Target, the endoribonuclease YbeY from a Gammaproteobacteria bacterium: MTNKNTQITITGDLEGLLFSETDAQLLIDVLSELDQDLRDKIIGKSLNIAFMSSESIHELNTNFLNNDKPTNVLSFPATKEDNAEGILGDVAICPKIIKEESTLQNKLERDHLFHLIVHSLLHLAGFDHKENVEADLMESLEIRALKKIGIANPY

Starting minibinder: MEEEEEEIDKEIEENIEKFGKNMSPEIKEEARKAYKELKENGAKGFFKAFLEYLSKPKTLKEEVDFAILFILIRRIMGKNKRRIYSSQ

Here is the predicted structure of the unmutated complex.
Amino acid sequence: MTNKNTQITITGDLEGLLFSETDAQLLIDVLSELDQDLRDKIIGKSLNIAFMSSESIHELNTNFLNNDKPTNVLSFPATKEDNAEGILGDVAICPKIIKEESTLQNKLERDHLFHLIVHSLLHLAGFDHKENVEADLMESLEIRALKKIGIANPY
Amino acid sequence: MEEEEEEIDKEIEENIEKFGKNMSPEIKEEARKAYKELKENGAKGFFKAFLEYLSKPKTLKEEVDFAILFILIRRIMGKNKRRIYSSQ
Repeated sequence: MTNKNTQITITGDLEGLLFSETDAQLLIDVLSELDQDLRDKIIGKSLNIAFMSSESIHELNTNFLNNDKPTNVLSFPATKEDNAEGILGDVAICPKIIKEESTLQNKLERDHLFHLIVHSLLHLAGFDHKENVEADLMESLEIRALKKIGIANPY
Repeated sequence: MEEEEEEIDKEIEENIEKFGKNMSPEIKEEARKAYKELKENGAKGFFKAFLEYLSKPKTLKEEVDFAILFILIRRIMGKNKRRIYSSQ
């Protein structure tokens, strides 16, 4: 094949969650089909996904986002300049919290994880949800992407 | 400028030591090597250094530790580029 896929690295202990580079590429491809501008920001770029403990993600959240608590996922988009050079960014994920949330919300762990990765990819592409219009657009893209792979509307 | 680059170098080193408090000296040194690649060869060189490290035998702890420092370095570099521009 002459076309390049995203260079995806997955590191850390998934603690029983099932997620592979193939899954990440599927989510990127599905999102890329929804919108050309989105495709231009995410397809064929380098992505790092790091699974880590709640303590580790807490320290990252505190240091970079001034939130003194653990969280399920953090998205670290590359700068616009680095994105243009083929770098999408980094995602930090806490599998413990994902499992806890899946149980509390009565969701399959796969479905919850896939939703959070799609959410993260949109952040890496420059989407935000600070304003209602942006939040509505982001949620719409998430719902549409997840539907393409058989996952129910998470909202 | 050169003075701002030296300040960024210092911030990177301080954060490697802060976040790396419970990491092996070898992991911290791999992070410093990757930072050098970032400065010399840009974001693509930095990611290539990450991939090269991941190809080596290592424990899961070492892998996660390096990934944390990798994210740290990339974020500090992005933050400082924006801060330098915004403060002017």

All structures and binding outcomes below came from computation, not from experiment.

The first step made two edits to the starting design, I68L in helix 4 and K81R in the C-terminal loop, and gave a predicted loss. Binder I68 had rested against target M52, whereas the differently branched leucine met target L60 instead. R81 formed a salt bridge with target D82, which the lysine had only grazed. The new charge pair did not bring a net benefit, and the starting design remained the reference.

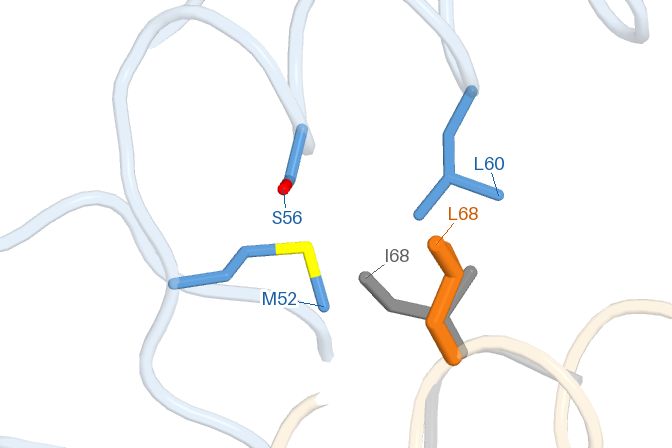
I68L beside target M52, S56 and L60, with the old side chain gray, the new one orange and target residues blue. The close-ups each come from a single predicted structure, whose polar contacts are dashed; the text goes by what most predictions agree on, which may be fewer bonds.

L60I and I71P, both in helix 4, were strongly disfavored by the calculation. Binder L60 had leaned on target D13, and I71 had lain against target F76 and D90. The variant could not be placed reliably on the target. Proline lacks the backbone NH that a helix needs for hydrogen bonding, making I71P the likelier cause, though the edits were not separated.

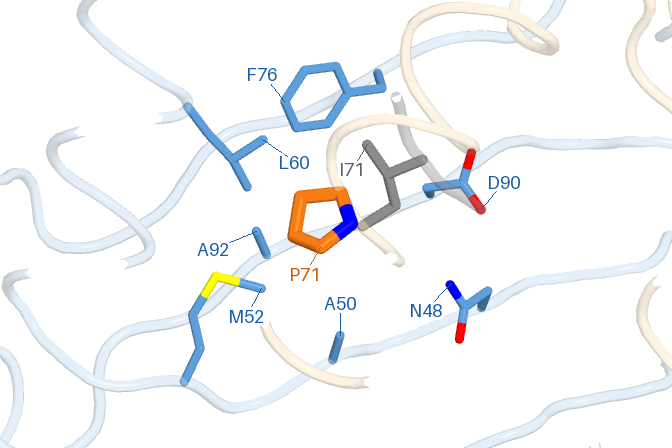
I71P with target N48, A50, M52, L60, F76, D90 and A92, the two designs superposed.

Combining L38Y in helix 2 with R83K in the C-terminal loop produced a better predicted binder. L38 had made no consistent contact, but the longer, hydroxyl-bearing tyrosine hydrogen-bonded to target D82. Neither arginine nor lysine at binder position 83 engaged the target steadily, and binder R75 lost its contact with target F76. The hydrogen bond offered a plausible, untested explanation, and both edits entered the reference.

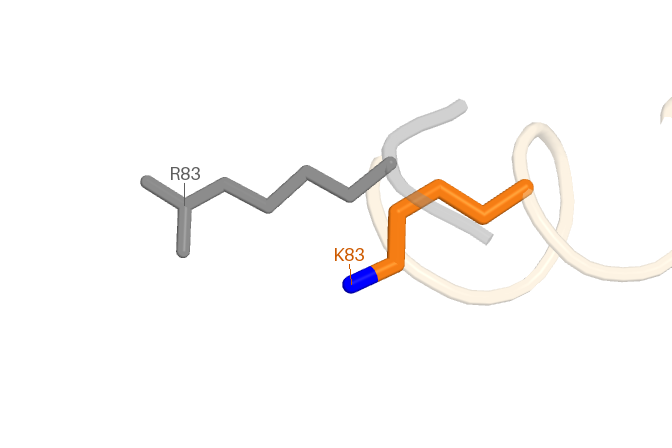
R83K in the superposed designs, with no target residue near enough to be drawn.

V64L, alone in helix 4, brought a predicted loss and was dropped. The valine had sat against target G12, while the leucine reached to target M52. At the same time, binder I68 lost M52 and binder L60 lost G12. The longer side chain seemed to disturb its neighbors' fit, suggesting that this spot had little spare room.

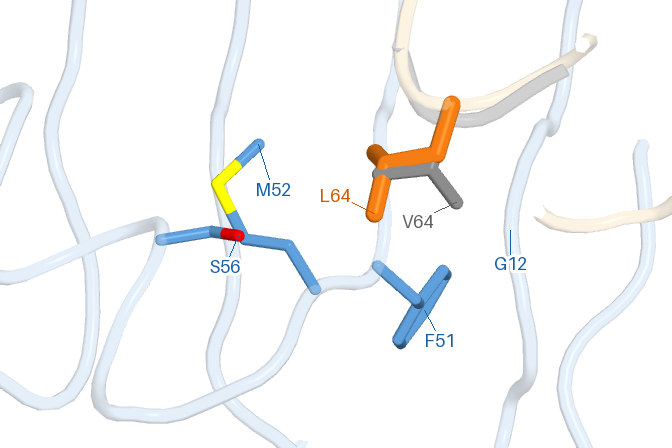
V64L next to target G12, F51, M52 and S56.

The next step, E63A with R74L in helix 4, led to a large predicted loss. Binder E63 had touched target T11 and hydrogen-bonded to the backbone of G12, while R74 had lain along target D90 and formed a salt bridge with it. Neither alanine nor leucine can supply such side-chain bonds, and no dependable binding arrangement emerged. Either loss, or both, could have been responsible.

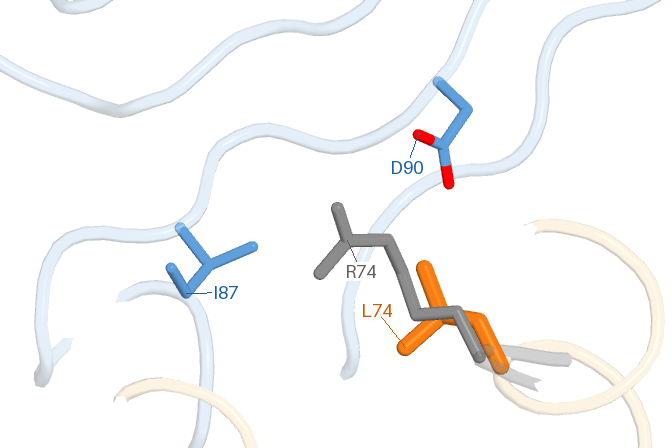
R74L alongside target I87 and D90.

L72E in helix 4 and K81Q in the C-terminal loop made a much poorer predicted binder. In the reference, L72 lay against target F64 and K81 formed a salt bridge with target D82. The variant's position on the target was uncertain. Glutamate would have put a negative charge beside an aromatic face, and glutamine would have removed a charge pair, so both edits were plausibly costly.

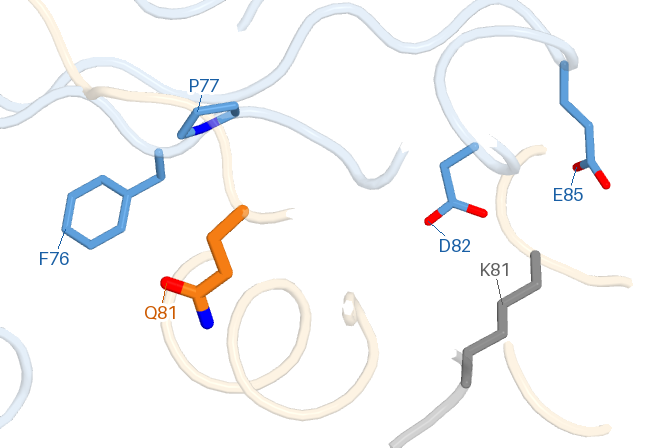
K81Q with target F76, P77, D82 and E85, the two designs superposed.

The calculation disfavored F70V in helix 4. The binder's phenylalanine had only brushed target N48 and D90, and the valine kept no regular contact, although binder R74 gained one with target I87. Such light contacts hardly explained the result. The ring may have filled space at the edge of the interface or supported the binder's own fold.

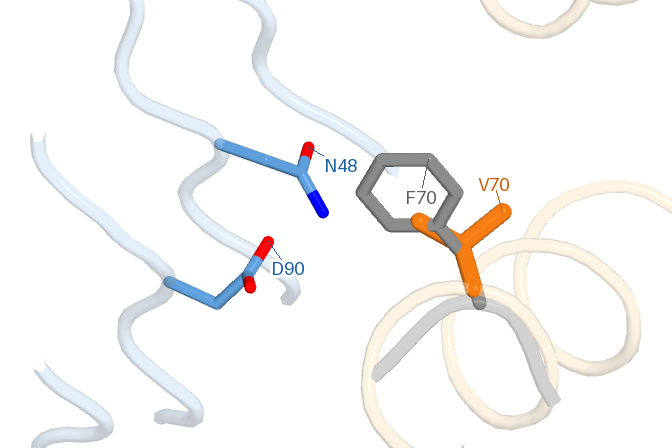
F70V near target N48 and D90.

R82T, in the C-terminal loop, gave a predicted gain. The arginine had skimmed target T79 and K80, whereas the compact threonine settled against T79. Binder K81 also reached T79, and binder R75 recovered its contact with target F76. Removing a long, positive side chain from beside a target lysine may have let the loop sit closer. The edit joined L38Y and R83K in the reference.

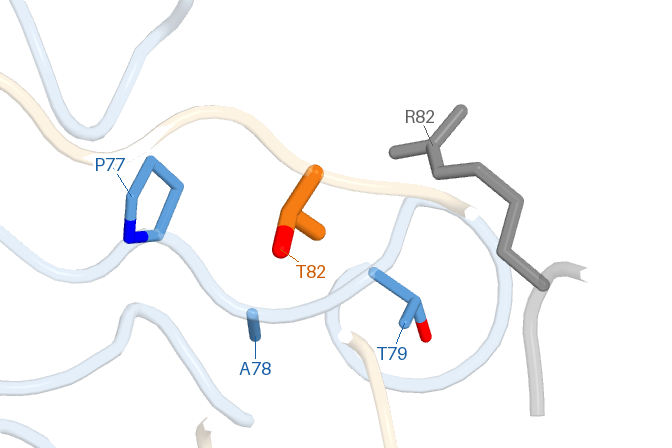
R82T with target P77, A78 and T79, the two designs superposed.

With F19Y in helix 1 and L60N in helix 4, the design became a poorer predicted binder. Binder F19 had covered target E59, L60 and N63, but the tyrosine retained only N63. Binder L60 had fitted against target G12 and D13, which the asparagine scarcely reached.

Binder K18 also lost its hydrogen bond to target N63, and binder I68 and K81 lost contact with target M52 and T79, respectively. Gains elsewhere, including hydrogen bonds from binder T82 and S86 to the target's P77 backbone and T71, did not compensate. Both edits added polarity where nonpolar side chains had fitted, which probably loosened the packing.

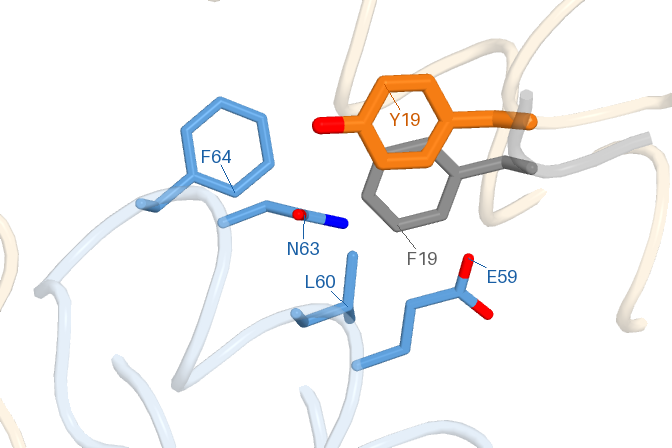
F19Y facing target E59, L60, N63 and F64.

A43K and L54E, both in helix 3, resulted in a large predicted loss. K43 kept the alanine's contact with target D82 and added salt bridges to D82 and E85. E54, however, made only glancing contact with target T9 and T11, where the leucine had rested. Binder F47 and L51 both came off target Q7, and Y38 lost its hydrogen bond to target D82. Binder T82 and S86 gained the same hydrogen bonds as in the previous step. The pattern suggested that helix 3 had pulled away from the target strand, at a cost that the salt bridges could not repay.

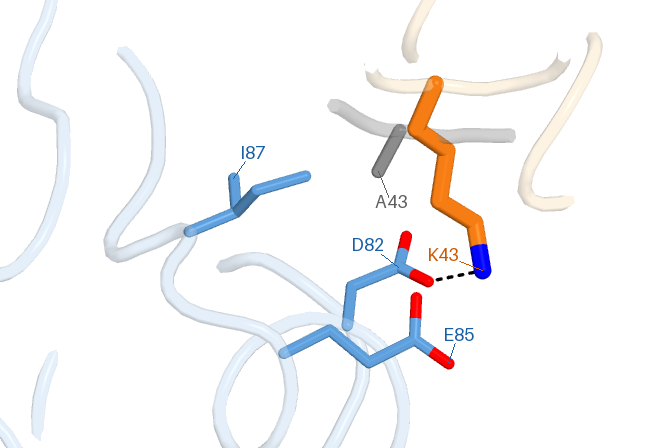
A43K beside target D82, E85 and I87.

K18F in helix 1 left predicted binding about the same and was not kept. The lysine had hydrogen-bonded to target N63, while the phenylalanine merely brushed it. That bond was apparently dispensable, as polar contacts exposed to water often are.

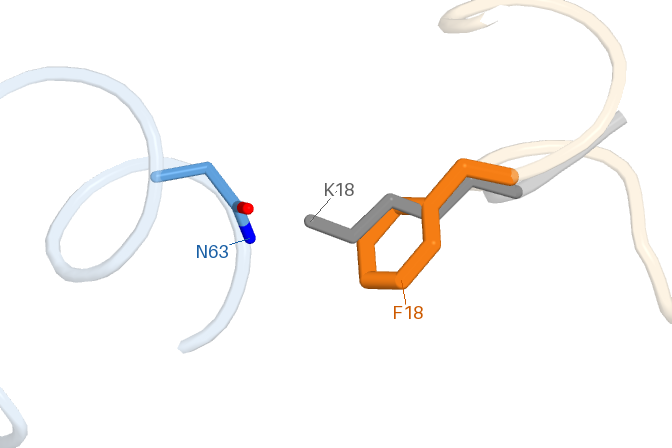
K18F next to target N63.

The pair of L72A in helix 4 and I84P in the C-terminal loop was strongly favored by the calculation. A72 still touched target F64, and P84 met target F64, L65 and F76 just as the isoleucine had. The new contacts lay elsewhere: binder F19 and I76 both reached F64, and binder K81 formed a salt bridge with target E81.

The smaller alanine may have let its neighbors close around F64, while proline may have stiffened the loop without giving up nonpolar contact. Neither edit was tried alone, and both were carried into the reference.

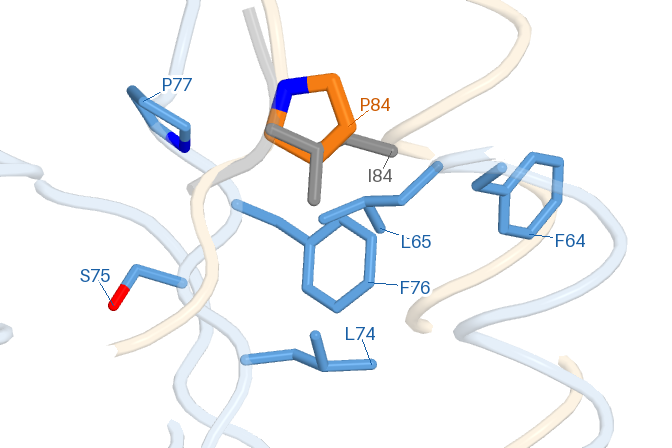
I84P with target F64, L65, L74, S75, F76 and P77.

Little changed in the prediction when F47Q in helix 3 was combined with Q88N at the C-terminus. Binder Q47 kept the phenylalanine's contacts with target S46 and I87, gave up target Q7 and hydrogen-bonded to target N48. Binder Q88 had lightly touched target N72 and H129, and N88 grazed only H129. The partly polar surface facing position 47 seemed to accept a hydrogen bond in exchange for some packing. The reference was unchanged.

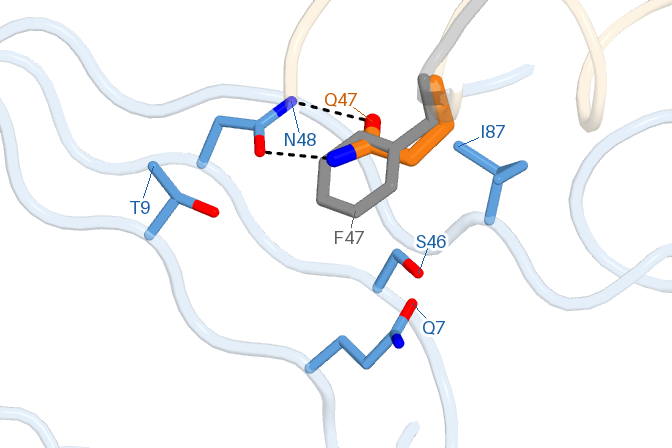
F47Q among target Q7, T9, S46, N48 and I87.

K18V in helix 1 and S86V in the C-terminal loop came out as a predicted loss. V18 gave up the hydrogen bond and close contact with target N63. V86 pressed against target L65, T71 and L74, where the serine had made only loose contacts. Nearby, binder P84 lost target F64, and binder S87 traded its hydrogen bond to target N72 for a backbone bond to V73. Since K18F had lost the N63 bond harmlessly, a loop shifted by V86 was the more likely cause, though this was not isolated.

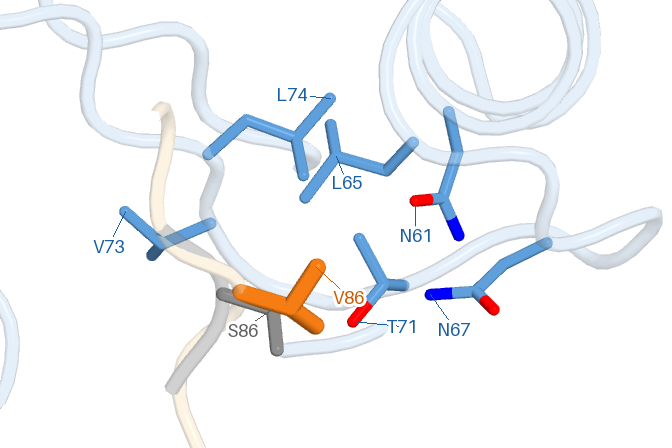
S86V with target N61, L65, N67, T71, V73 and L74.

F50M in helix 3 together with I71H in helix 4 gave a far poorer predicted binder. Binder F50 had rested on target N48, and I71 on target F76 and D90. The variant found no reliable placement. Histidine put a polar ring where an aliphatic side chain had met F76. Like the earlier proline variant, this suggested that I71 was hard to replace, but each had carried a second edit.

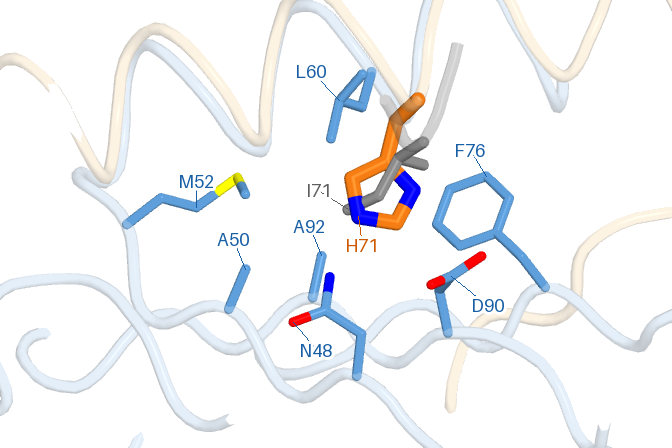
I71H surrounded by target N48, A50, M52, L60, F76, D90 and A92.

Q88N on its own was essentially neutral in the calculation and was not adopted. The shorter amide again lost a faint contact with target N72 and stayed just within reach of H129. The binder's terminal side chain seemed to contribute little, which implied that F47Q had also been close to neutral.

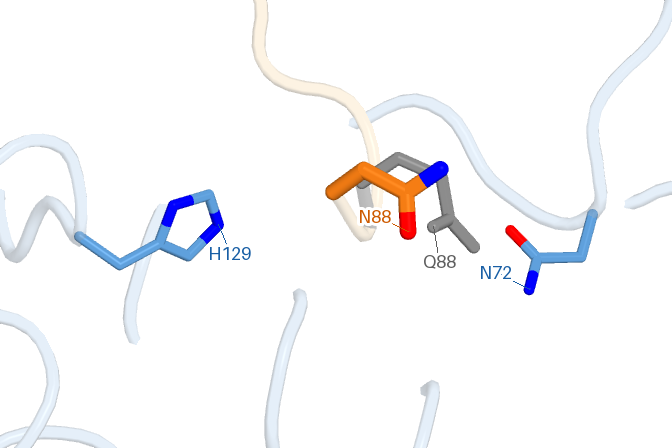
Q88N near target N72 and H129.

L51Y in helix 3 and R74Y in helix 4 were heavily disfavored by the calculation. Y51 kept the leucine's contact with target Q7, added T9, and hydrogen-bonded to S46 and the Q7 backbone. Y74 met target A78 and hydrogen-bonded to D82, but gave up the arginine's contact and salt bridge with D90. Binder F70 gained contact with D90 and S87 gained a backbone bond to target V73, while binder K81 lost its salt bridge to target E81. As in the R74L variant, loss of the D90 charge pair was a plausible cause, although position 74 was never edited alone.

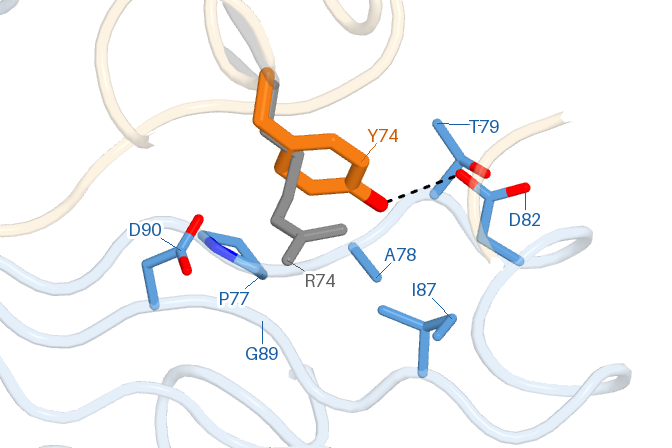
R74Y with target P77, A78, T79, D82, I87, G89 and D90.

The best design overall carried L38Y, L72A, R82T, R83K and I84P, and was a much better predicted binder than the start, with a confidently modelled interface.

Its sequence: MEEEEEEIDKEIEENIEKFGKNMSPEIKEEARKAYKEYKENGAKGFFKAFLEYLSKPKTLKEEVDFAILFIAIRRIMGKNKTKPYSSQ

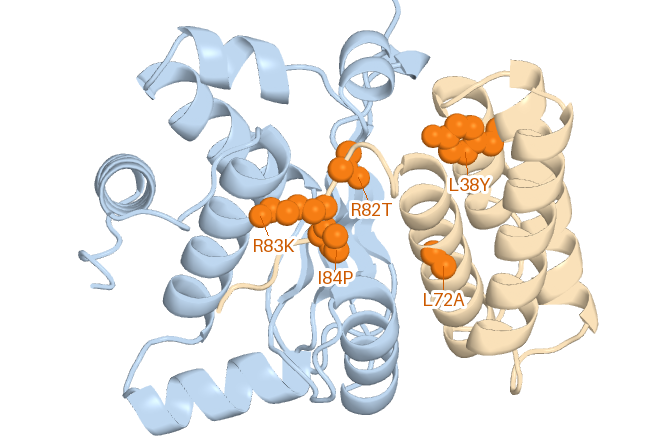
The whole final complex, with the target pale blue, the binder pale orange and side chains that differ from the start as orange spheres.

The predictions favored close, nonpolar packing around target F64, L65 and F76. Binder F19, I71, A72, R75, I76 and P84 covered this patch, with the small A72 and rigid P84 favored as a pair. Along the target's strands and the adjoining G12 loop, the preferred designs kept hydrophobic residues at binder positions 50, 51, 54 and 60, valine rather than leucine at 64, and phenylalanine rather than valine at 70.

The favored polar contacts were binder R74 with target D90, binder E63 with the target's G12 backbone, binder Y38 with target D82, and binder K81 with target E81, though their support came from combined edits. A compact threonine at binder position 82 was favored on its own, facing target T79. Binder positions 18, 47 and 88 tolerated the substitutions K18F, F47Q and Q88N.

The calculation disfavored variants that put proline or histidine at binder position 71, placed acidic residues at 54 or 72, or removed the arginine at 74. Extra salt bridges and hydrogen bonds brought no predicted gain when existing packing or the D90 charge pair was lost along the way.